# Shaping a minibinder against Arcelin-5A

The target is Arcelin-5A: ATETSFNFPNFHTDDKLILQGNATISSKGQLQLTGVGSNELPRVDSLGRAFYSDPIQIKDSNNVASFNTNFTFIIRAKNQSISAYGLAFALVPVNSPPQKKQEFLGIFNTNNPEPNARTVAVVFNTFKNRIDFDKNFIKPYVNENCDFHKYNGEKTDVQITYDSSNNDLRVFLHFTVSQVKCSVSATVHLEKEVDEWVSVGFSATSGLTEDTTETHDVLSWSFSSKFRNKLSN

The starting binder, our first template: SDEGDSPEQKAFKKLVRRIIRKLVVRRSDAANKIQSGKYGKKEQADLEDRYDSTANAIAMHMALLN

In silico complex, binder last:
């Protein structure tokens, strides 16, 4: 089994990333998923995705990987009380193209369980002001309020862990100025929800109007995966 | 229409109604372009997608006014 580890303390155009849609890397080394317009204003009706360029192995014949990922983002909205749509960290099919914009966050196409998207995501949902755990389609199986409106514009530190020994997916989120924290956890059998090899990364979409638009910038990102069985080494 | 809402709720709903009005205009613009018949196959498909996605956004924002 293949274990993967990488660290982007900032981003460069020659990094091992695949950018899709409006995603770009700024001169300051920030990954701007939905881009920015003139004078750094948010782009309306934008979609952008960024994935580590190598596939990540989630399972082999006997074992399921555990992983740990850490990243920092900033979301800046035009109107703090309402903005759309958010940013997702996702495990998607390798080489998948962007999916639907807006509430589908570029990672899903339907509100129905069929067809299966073979996708697991943690969504920082700025429209609903919550953290969503999604699998298969856009309707979350777990969610928890998190006040992205109130703490809009803060650097936000995130840790996501998956422990395959008990199938535990956890998110810890920390707004770095206010020091407010959000957390969510759930059981998910990742090996049943995604392909053996996946792309890991980010997807984001912005609102359809100047009033609801926002930016989605990732400042840093690290990832590591492990297979807990000694035979996998 | 907003009887019983707090000042903060009234201000929020006013903003939401403004957003919906802009989305209605966006949907209407797409509909007019579709009906004009002046666009090629790819542009027509893009306009139909714009119409549908704008309709979905209107519905989502309308739900905030309950």
């Amino acid at each position: 089994a293949t274990e993967t580890s990488f660290n982007f303390p900032n981003f460069h155009t020659d990094d091992k990333l695949i950018l899709q849609g409006n995603a770009t890397i700024s001169s300051k080394g920030q990954l701007q998923l939905t881009g920015v317009g003139s004078n750094e204003l948010p782009r309306v009706d934008s979609l952008g995705r960024a994935f580590y360029s190598d596939p990540i192995q989630i399972k082999d014949s006997n074992n399921v990987a555990s992983f740990n990922t850490n990243f920092t983002f900033i979301i800046r909205a035009k109107n703090q009380s309402i903005s759309a749509y958010g940013l997702a960290f996702a495990l998607v099919p390798v080489n998948s193209p962007p999916q639907k914009k807006q509430e589908f966050l570029g990672i899903f196409n339907t509100n129905n369980p069929e067809p299966n998207a073979r996708t697991v995501a943690v969504v920082f949902n700025t429209f609903k002001n919550r953290i969503d755990f999604d699998k298969n389609f856009i309707k979350p199986y777990v969610n928890e309020n998190c006040d992205f409106h109130k703490y809009n514009g803060e650097k936000t530190d995130v840790q996501i862990t998956y422990d395959s020994s008990n199938n535990d997916l956890r998110v810890f989120l920390h707004f770095t100025v206010s020091q407010v924290k959000c957390s969510v956890s759930a059981t998910v059998h990742l090996e049943k929800e995604v392909d053996e090899w996946v792309s890991v990364g980010f997807s984001a979409t912005s609102g359809l109007t100047e009033d609801t638009t926002e930016t989605h910038d990732v400042l840093s990102w690290s990832f590591s995966s492990k297979f807990r069985n000694k035979l996998s080494n | 229409s907003d009887e019983g809402d707090s000042p903060e709720q009234k201000a929020f709903k006013k903003l939401v109604r403004r957003i919906i009005r802009k989305l209605v205009v966006r949907r209407s613009d797409a509909a007019n372009k579709i009906q004009s018949g002046k666009y090629g196959k790819k542009e027509q498909a893009d306009l139909e997608d714009r119409y549908d996605s704008t309709a979905n956004a209107i519905a989502m924002h309308m739900a905030l006014l309950n």

Every structure and outcome here is a model's prediction, and none has been tested at the bench.

## Helix 1 and the target loop around Thr209

Q: Does Leu23Ile, in the binder's first helix, hurt predicted binding?

A: No, predicted binding is essentially unchanged, so the template stays. Leu23 rests against the target's Leu208 and Thr209, while isoleucine reaches only Thr209. The binder's Arg26 and Thr54 pick up contacts with Leu208, which may compensate.

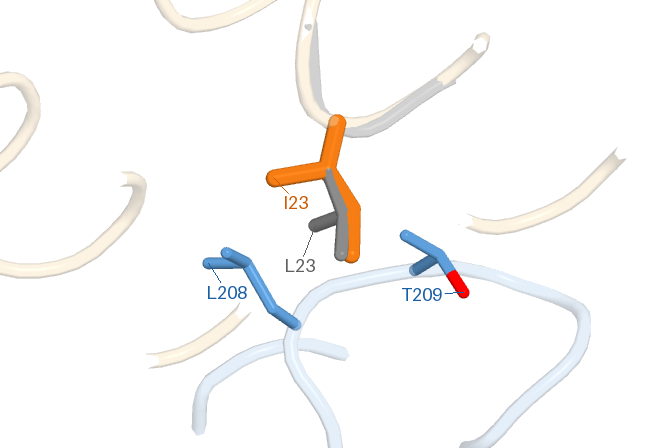
Leu23Ile, with the old side chain in gray, the new one in orange, and target Leu208 and Thr209 in blue. In every panel, a dashed line is a polar contact in that particular model; a bond that most other predictions lack is treated as absent in the text.

Q: Is the interaction likely to be reinforced by Arg18Lys, on the same helix?

A: No, it is likely left as is. Arg18 has no steady partner, whereas lysine forms a salt bridge with the target's Asp211. The binder's Lys22 stops leaning on that aspartate, so contacts may simply be redistributed. We keep Arg18.

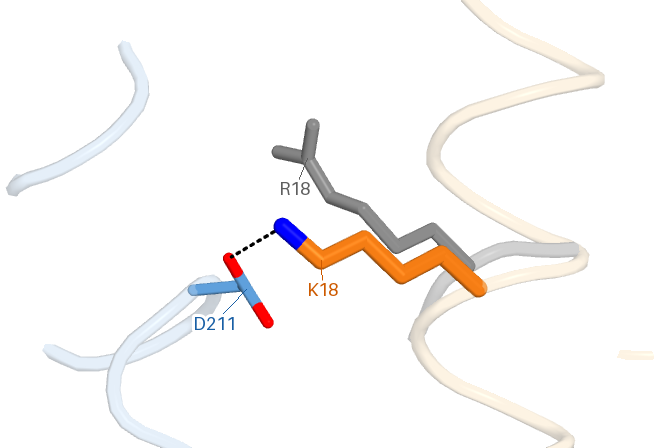
Arg18Lys with target Asp211.

## Both helices and the surface around target Phe127 and Ile82

Q: Should we expect Ala63Glu, near the end of helix 2, to leave binding intact, or change it?

A: Expect a change for the better. Alanine makes no lasting contact, but the longer, negatively charged glutamate forms a salt bridge with the target's Lys128. The other contacts hold steady, so this pairing probably explains the gain. Glu63 enters the template.

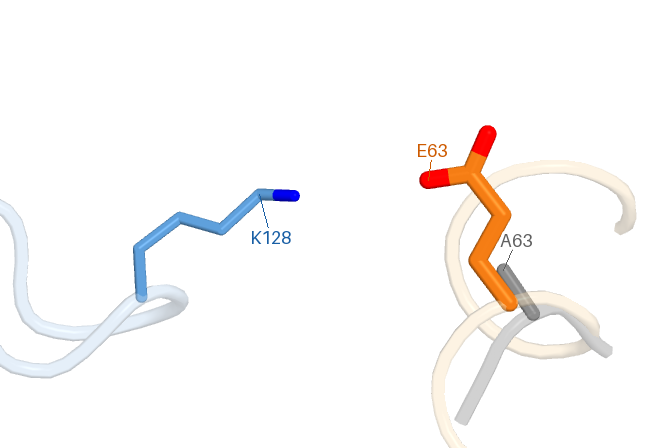
Ala63Glu with target Lys128.

Q: Does Met60Asp, one turn earlier, hurt modelled binding?

A: Yes, modelled binding suffers, and Met60 stays. Methionine spreads across the target's Tyr85, Glu103 and Phe127. Of these, the shorter aspartate keeps only Phe127, and the binder's Leu64 loses that same ring. A new salt bridge to target Lys128 apparently cannot repay the lost packing in this setting.

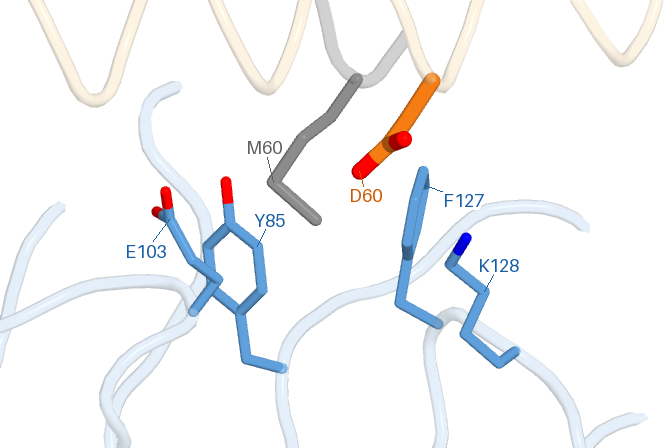
Met60Asp with target Tyr85, Glu103, Phe127 and Lys128.

Q: Is Ile19Ser, in helix 1, likely to reinforce the interaction?

A: No, it likely undermines it. Ile19 fits against the target's Ile82, Asp211 and Thr212, while serine only grazes the area. A small polar group probably leaves this space underfilled, so we retain isoleucine.

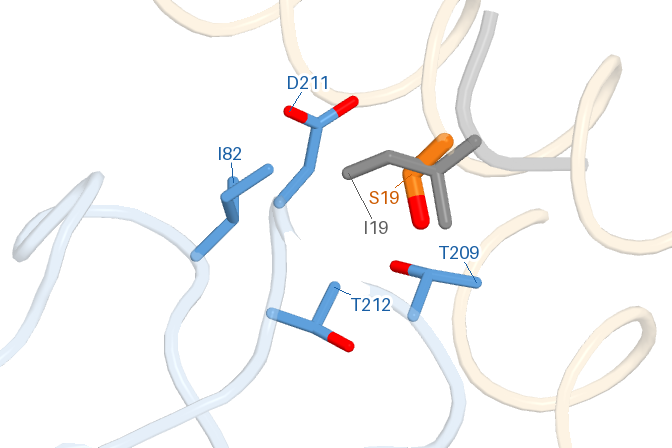
Ile19Ser with target Ile82, Thr209, Asp211 and Thr212.

Q: Should we expect Ser53Gly, Met60Asp and His61Tyr, together in helix 2, to alter binding?

A: No, it is predicted to stay about level, and the template stands. Position 53 only brushes the target either way, and Asp60 again pairs with target Lys128. His61 touches just the target's Phe127, whereas tyrosine also reaches Ile82 and Thr212 and hydrogen-bonds to the Ile82 backbone. The two companion changes seem to offset the cost of Asp60, though we cannot separate their shares.

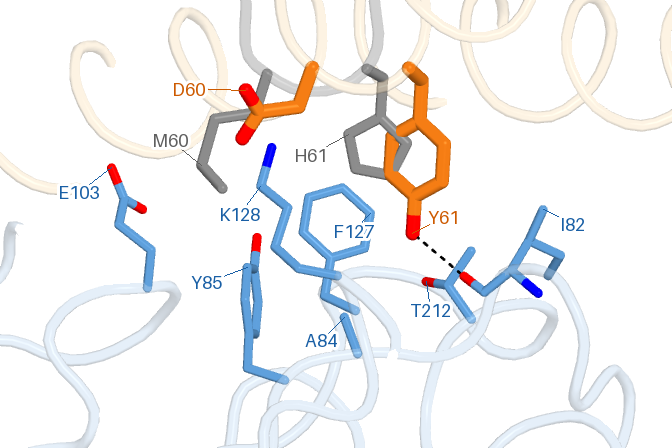
His61Tyr and Met60Asp with target residues including Ile82, Phe127, Lys128 and Thr212.

Q: Does Arg26Gln, in helix 1, weaken predicted binding?

A: No, the prediction hardly moves. Arginine's salt bridge with the target's Asp45 gives way to a hydrogen bond from glutamine to the backbone of target Leu208. One polar contact appears to substitute for another, and Arg26 remains.

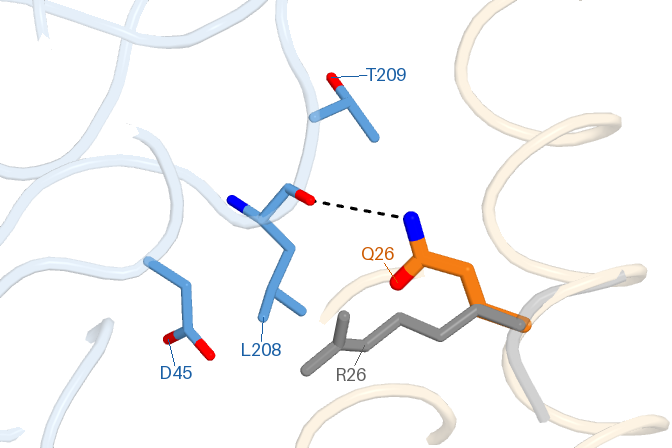
Arg26Gln with target Asp45, Leu208 and Thr209.

Q: Is the interaction likely to be reinforced by combining Thr54Val, Met60Asp and His61Tyr in helix 2?

A: Yes, likely reinforced, and this mutant becomes the template. Nonpolar Val54 settles against the target's Leu208, which threonine only skims. Asp60 now hydrogen-bonds to target Tyr85, despite the like charge of Glu103 nearby, and Tyr61 again spans target Ile82, Phe127 and Thr212. The binder's Ser53 also gains hydrogen bonds to target Lys101 and Gln102.

This mutant differs from the previous triple only at positions 53 and 54, so its advantage over that one presumably lies in keeping serine, adding valine, or both.

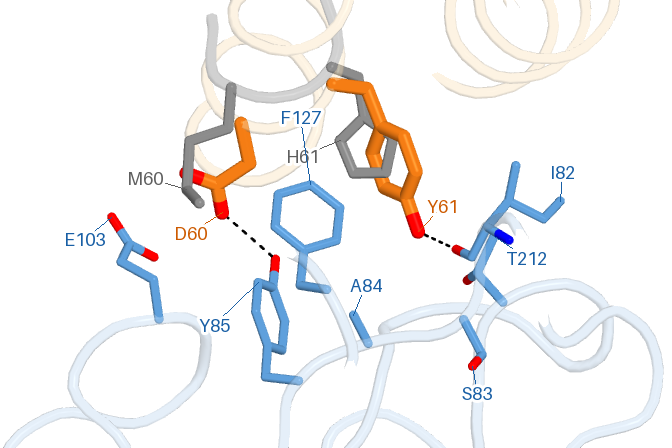
Met60Asp and His61Tyr with target residues including Ile82, Tyr85, Glu103 and Phe127.

## Helix 2, its target partners from Lys101 to Lys128, and the neighbouring helix

Q: Should we expect Ser53Leu to leave binding intact, or change it?

A: Expect a large change for the worse. Serine hydrogen-bonds to the target's Lys101 and, through its backbone, to Gln102. With leucine, the binder cannot be placed reliably, so there are no new contacts to read. Since glycine was tolerated in an earlier combination, excess bulk is a plausible cause. Ser53 stays.

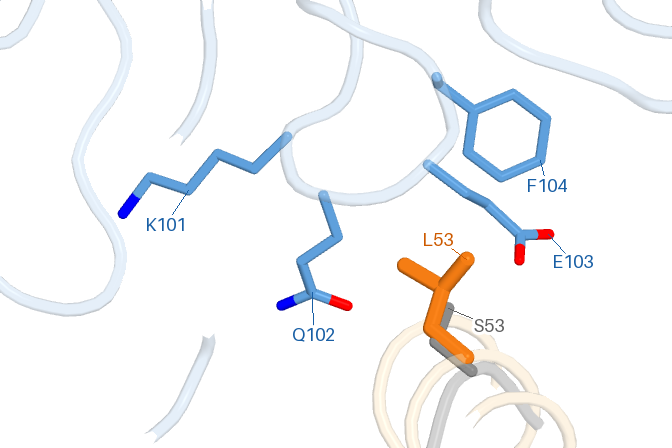
Ser53Leu, with the old binder laid onto the new pose, near target Lys101, Gln102, Glu103 and Phe104.

Q: Do Ile19Thr and Ala31Tyr in helix 1, with Lys41Glu in helix 2, hurt predicted binding?

A: Probably, though the prediction leaves some doubt, and none is adopted. Positions 31 and 41 have no stable target contact before or after. Threonine barely reaches the target's Ile82 and Thr212, where isoleucine sits snugly. That echoes Ile19Ser and makes position 19 the suspect, without isolating it.

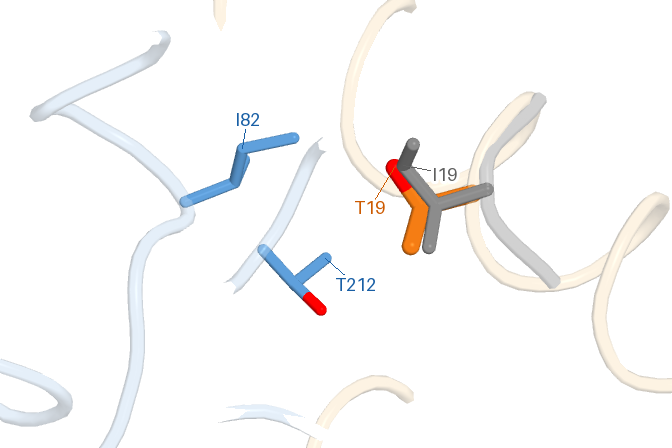
Ile19Thr with target Ile82 and Thr212.

Q: Are Asp60Lys, Tyr61His and Glu63Pro together likely to reinforce the interaction?

A: No, they likely undermine it severely, and we discard them. The old residues bond to the target's Tyr85, Ile82 backbone and Lys128, respectively, while the mutant yields no trustworthy bound arrangement. Reversing a charge, shrinking a ring and putting proline into a helix could each contribute.

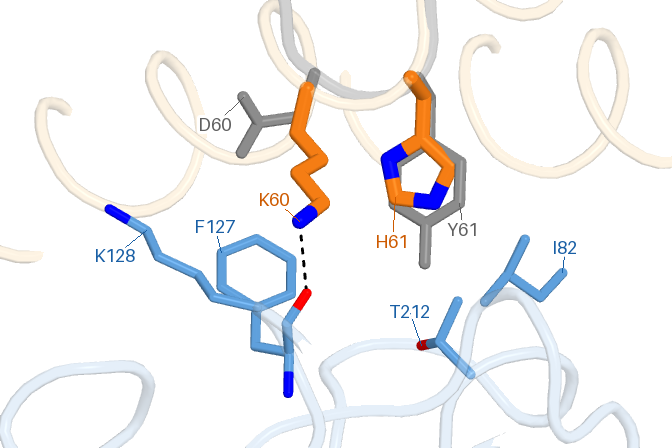
Asp60Lys and Tyr61His, with the old binder overlaid on the new pose, near target Ile82, Phe127, Lys128 and Thr212.

Q: Should we expect Asp60Met, which restores the starting residue, to preserve binding or change it?

A: It changes predicted binding greatly, for the worse, so Asp60 stays. Methionine lies against the target's Phe127 and Lys128, and the hydrogen bond to Tyr85 disappears. The binder shifts, and its Ser53 loses its hydrogen bonds too. Recall that methionine beat aspartate earlier: the preference here appears to depend on whether Val54 and Tyr61 are present.

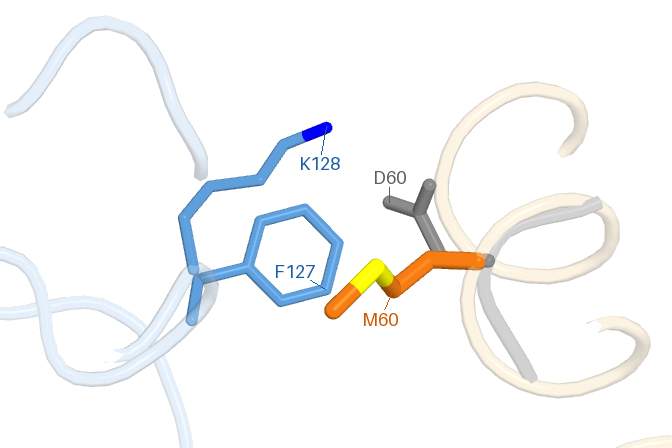
Asp60Met, with the old binder laid onto the new pose, beside target Phe127 and Lys128.

Q: Does Asp60Tyr hurt modelled binding?

A: Yes, modelled binding falls sharply. Tyrosine hydrogen-bonds to the backbone of target Phe127 and contacts Lys128, but abandons Tyr85. Again the binder moves and its Ser53 bonds break. This template seems to need a short side chain that can bond to Tyr85, and it keeps aspartate.

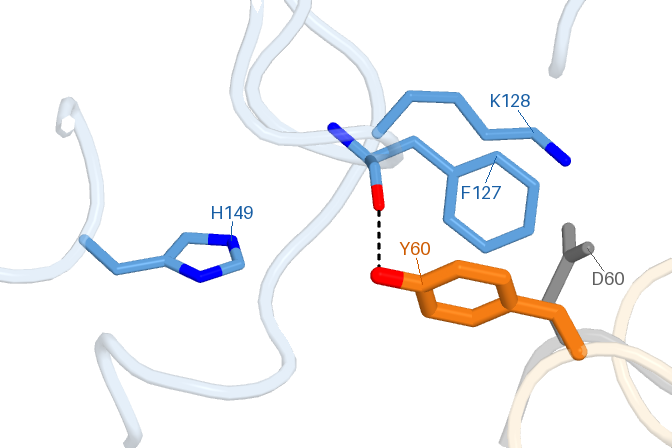
Asp60Tyr, with the old binder overlaid on the new pose, beside target Phe127, Lys128 and His149.

Q: Is the interaction likely to be strengthened by Ser53Thr, Val54Ala and Tyr61His together?

A: No, it is likely much weakened, and the template holds. No dependable placement emerges. Threonine adds a branch beside the target's Lys101 and Gln102, alanine offers less surface to Leu208, and histidine lacks the hydroxyl that can reach the Ile82 backbone. Any of these might matter.

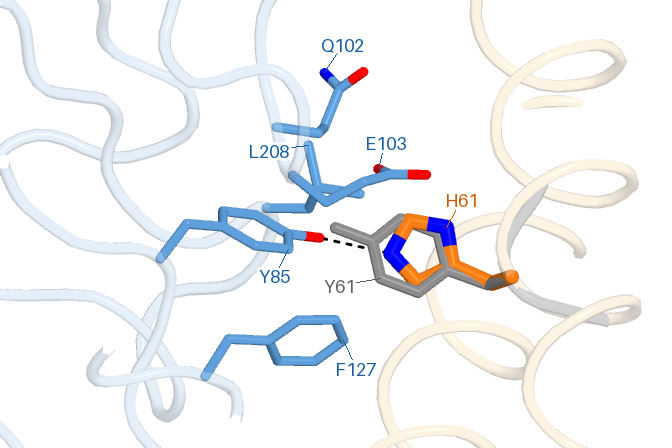
Tyr61His, with the old binder laid onto the new pose, and target Tyr85, Gln102, Glu103, Phe127 and Leu208.

Q: Should we expect Leu64Gln, at the end of helix 2, to leave binding intact?

A: No, expect it to become far worse. Leucine lies against the target's Phe127 and Lys128. Glutamine still touches Phe127 and even hydrogen-bonds to its backbone, but loses Lys128, while packing is also lost at target Ile82, Tyr85 and Gln102. A nonpolar side chain seems to seat the helix better, so Leu64 remains.

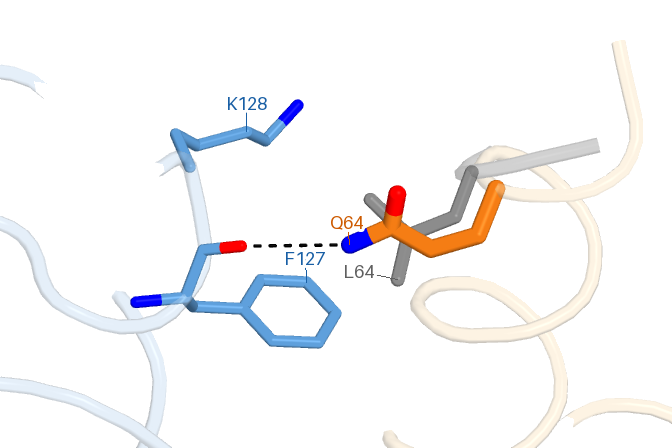
Leu64Gln with target Phe127 and Lys128.

## The target loop from Leu208 to Thr212, and the edge at Lys101

Q: Does Arg26Ala, in helix 1, hurt predicted binding?

A: Yes, the predicted loss is large, and we keep arginine. In this template Arg26 leans on the target's Thr209, whereas alanine has no steady partner. Farther off, the binder's Ser53 and Asn56 lose hydrogen bonds to target Lys101 and Gln102. Glutamine was tolerated on an earlier template, so reach may matter more than charge.

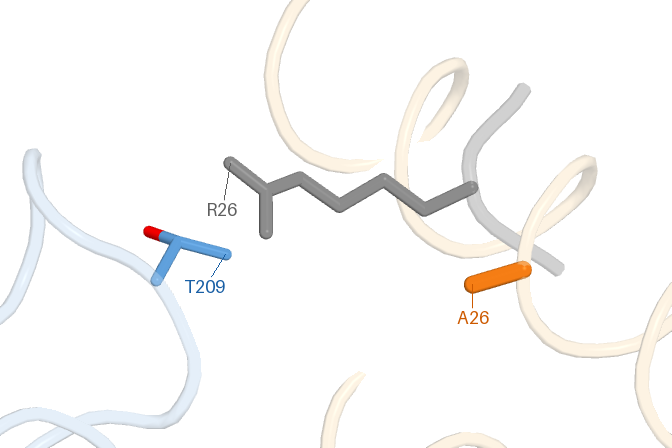
Arg26Ala with target Thr209.

Q: Are Leu15Phe in helix 1, with Ala57Gln and Tyr61Phe in helix 2, likely to reinforce the interaction?

A: No, they likely undermine it badly, and none is kept. The binder's position becomes too uncertain to interpret. In the template, Leu15 contacts target Ile82, Ala57 sits just off target Tyr85, Gln102 and Leu208, and Tyr61 bonds to the Ile82 backbone. Crowding at the first two positions and the missing hydroxyl at the third are all candidates.

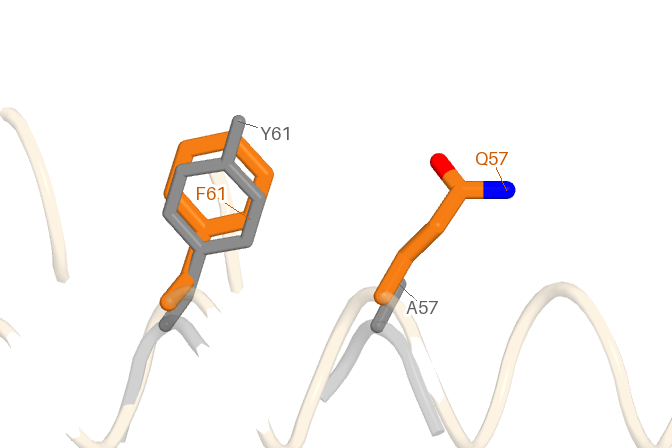
Tyr61Phe and Ala57Gln, with the old binder laid onto the new pose and no target residue near enough to draw.

Q: Should we expect Ile19Phe to leave binding intact, or change it?

A: Expect a slight change for the better, and Phe19 joins the template. Isoleucine contacts the target's Ile82 and Thr212, while the ring lies against Thr209 and Thr212. Taken with the serine and threonine mutants, this suggests that the site rewards nonpolar bulk.

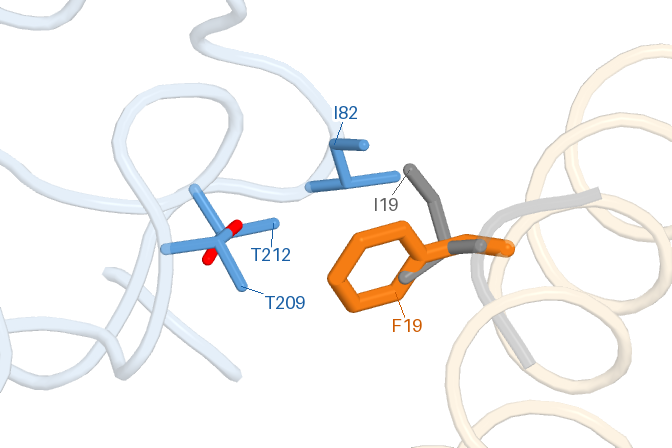
Ile19Phe with target Ile82, Thr209 and Thr212.

Q: Does Asp49Glu, in helix 2, hurt modelled binding?

A: No, modelled binding is essentially unchanged, so Asp49 stays. Aspartate has no lasting partner, and the longer glutamate reaches the target's Lys101 to form a salt bridge. The contacts do not explain why this brings no gain.

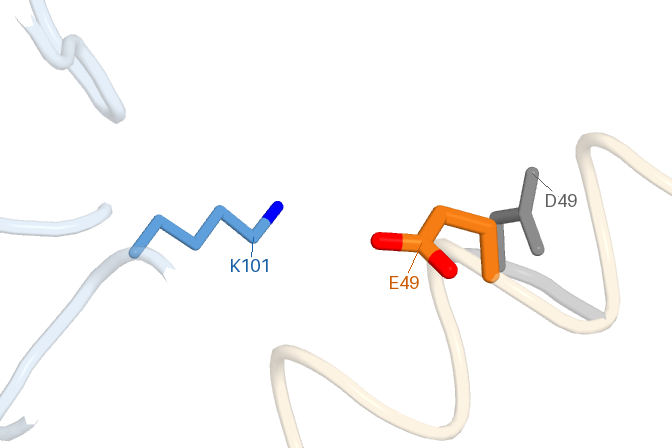
Asp49Glu with target Lys101.

## The whole interface

The best design overall carries Ile19Phe, Thr54Val, Met60Asp, His61Tyr and Ala63Glu: SDEGDSPEQKAFKKLVRRFIRKLVVRRSDAANKIQSGKYGKKEQADLEDRYDSVANAIADYMELLN

It is predicted to bind far better than the starting binder, with moderate confidence in the modelled interface.

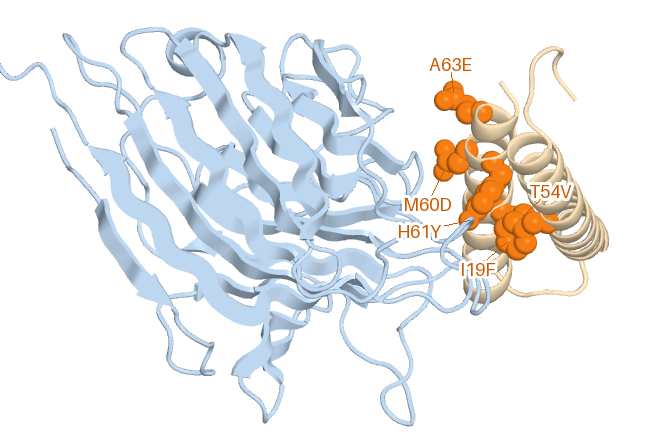
The final complex, with the target in pale blue, the binder in pale orange, and side chains that differ from the start as orange spheres.

What does Arcelin-5A want from a binder? On helix 2, the predictions favor a small polar Ser53 by the target's Lys101 and Gln102, with the binder's Asn56 bonding to target Gln102 and Glu103. They favor Val54, Asp60 and Tyr61 as a set: a compact nonpolar group against target Leu208, a short hydrogen-bond acceptor for Tyr85, and a hydroxyl-bearing ring spanning Ile82, Phe127 and Thr212. At the helix's end, they favor an acidic Glu63 opposite target Lys128 and a nonpolar Leu64 on Phe127.

On helix 1, Phe12 and Leu15 cover the target's Ser81 and Ile82. The predictions favor a large nonpolar residue at position 19 and a long side chain at 26, although Arg26 has no steady contact in the final model.

They argue against small polar residues at 19, alanine at 26, bulk at 53 and glutamine at 64, and against large residues at 60 once Val54 and Tyr61 are in place. An added salt bridge or hydrogen bond does not guarantee better predicted binding, especially when it costs existing packing.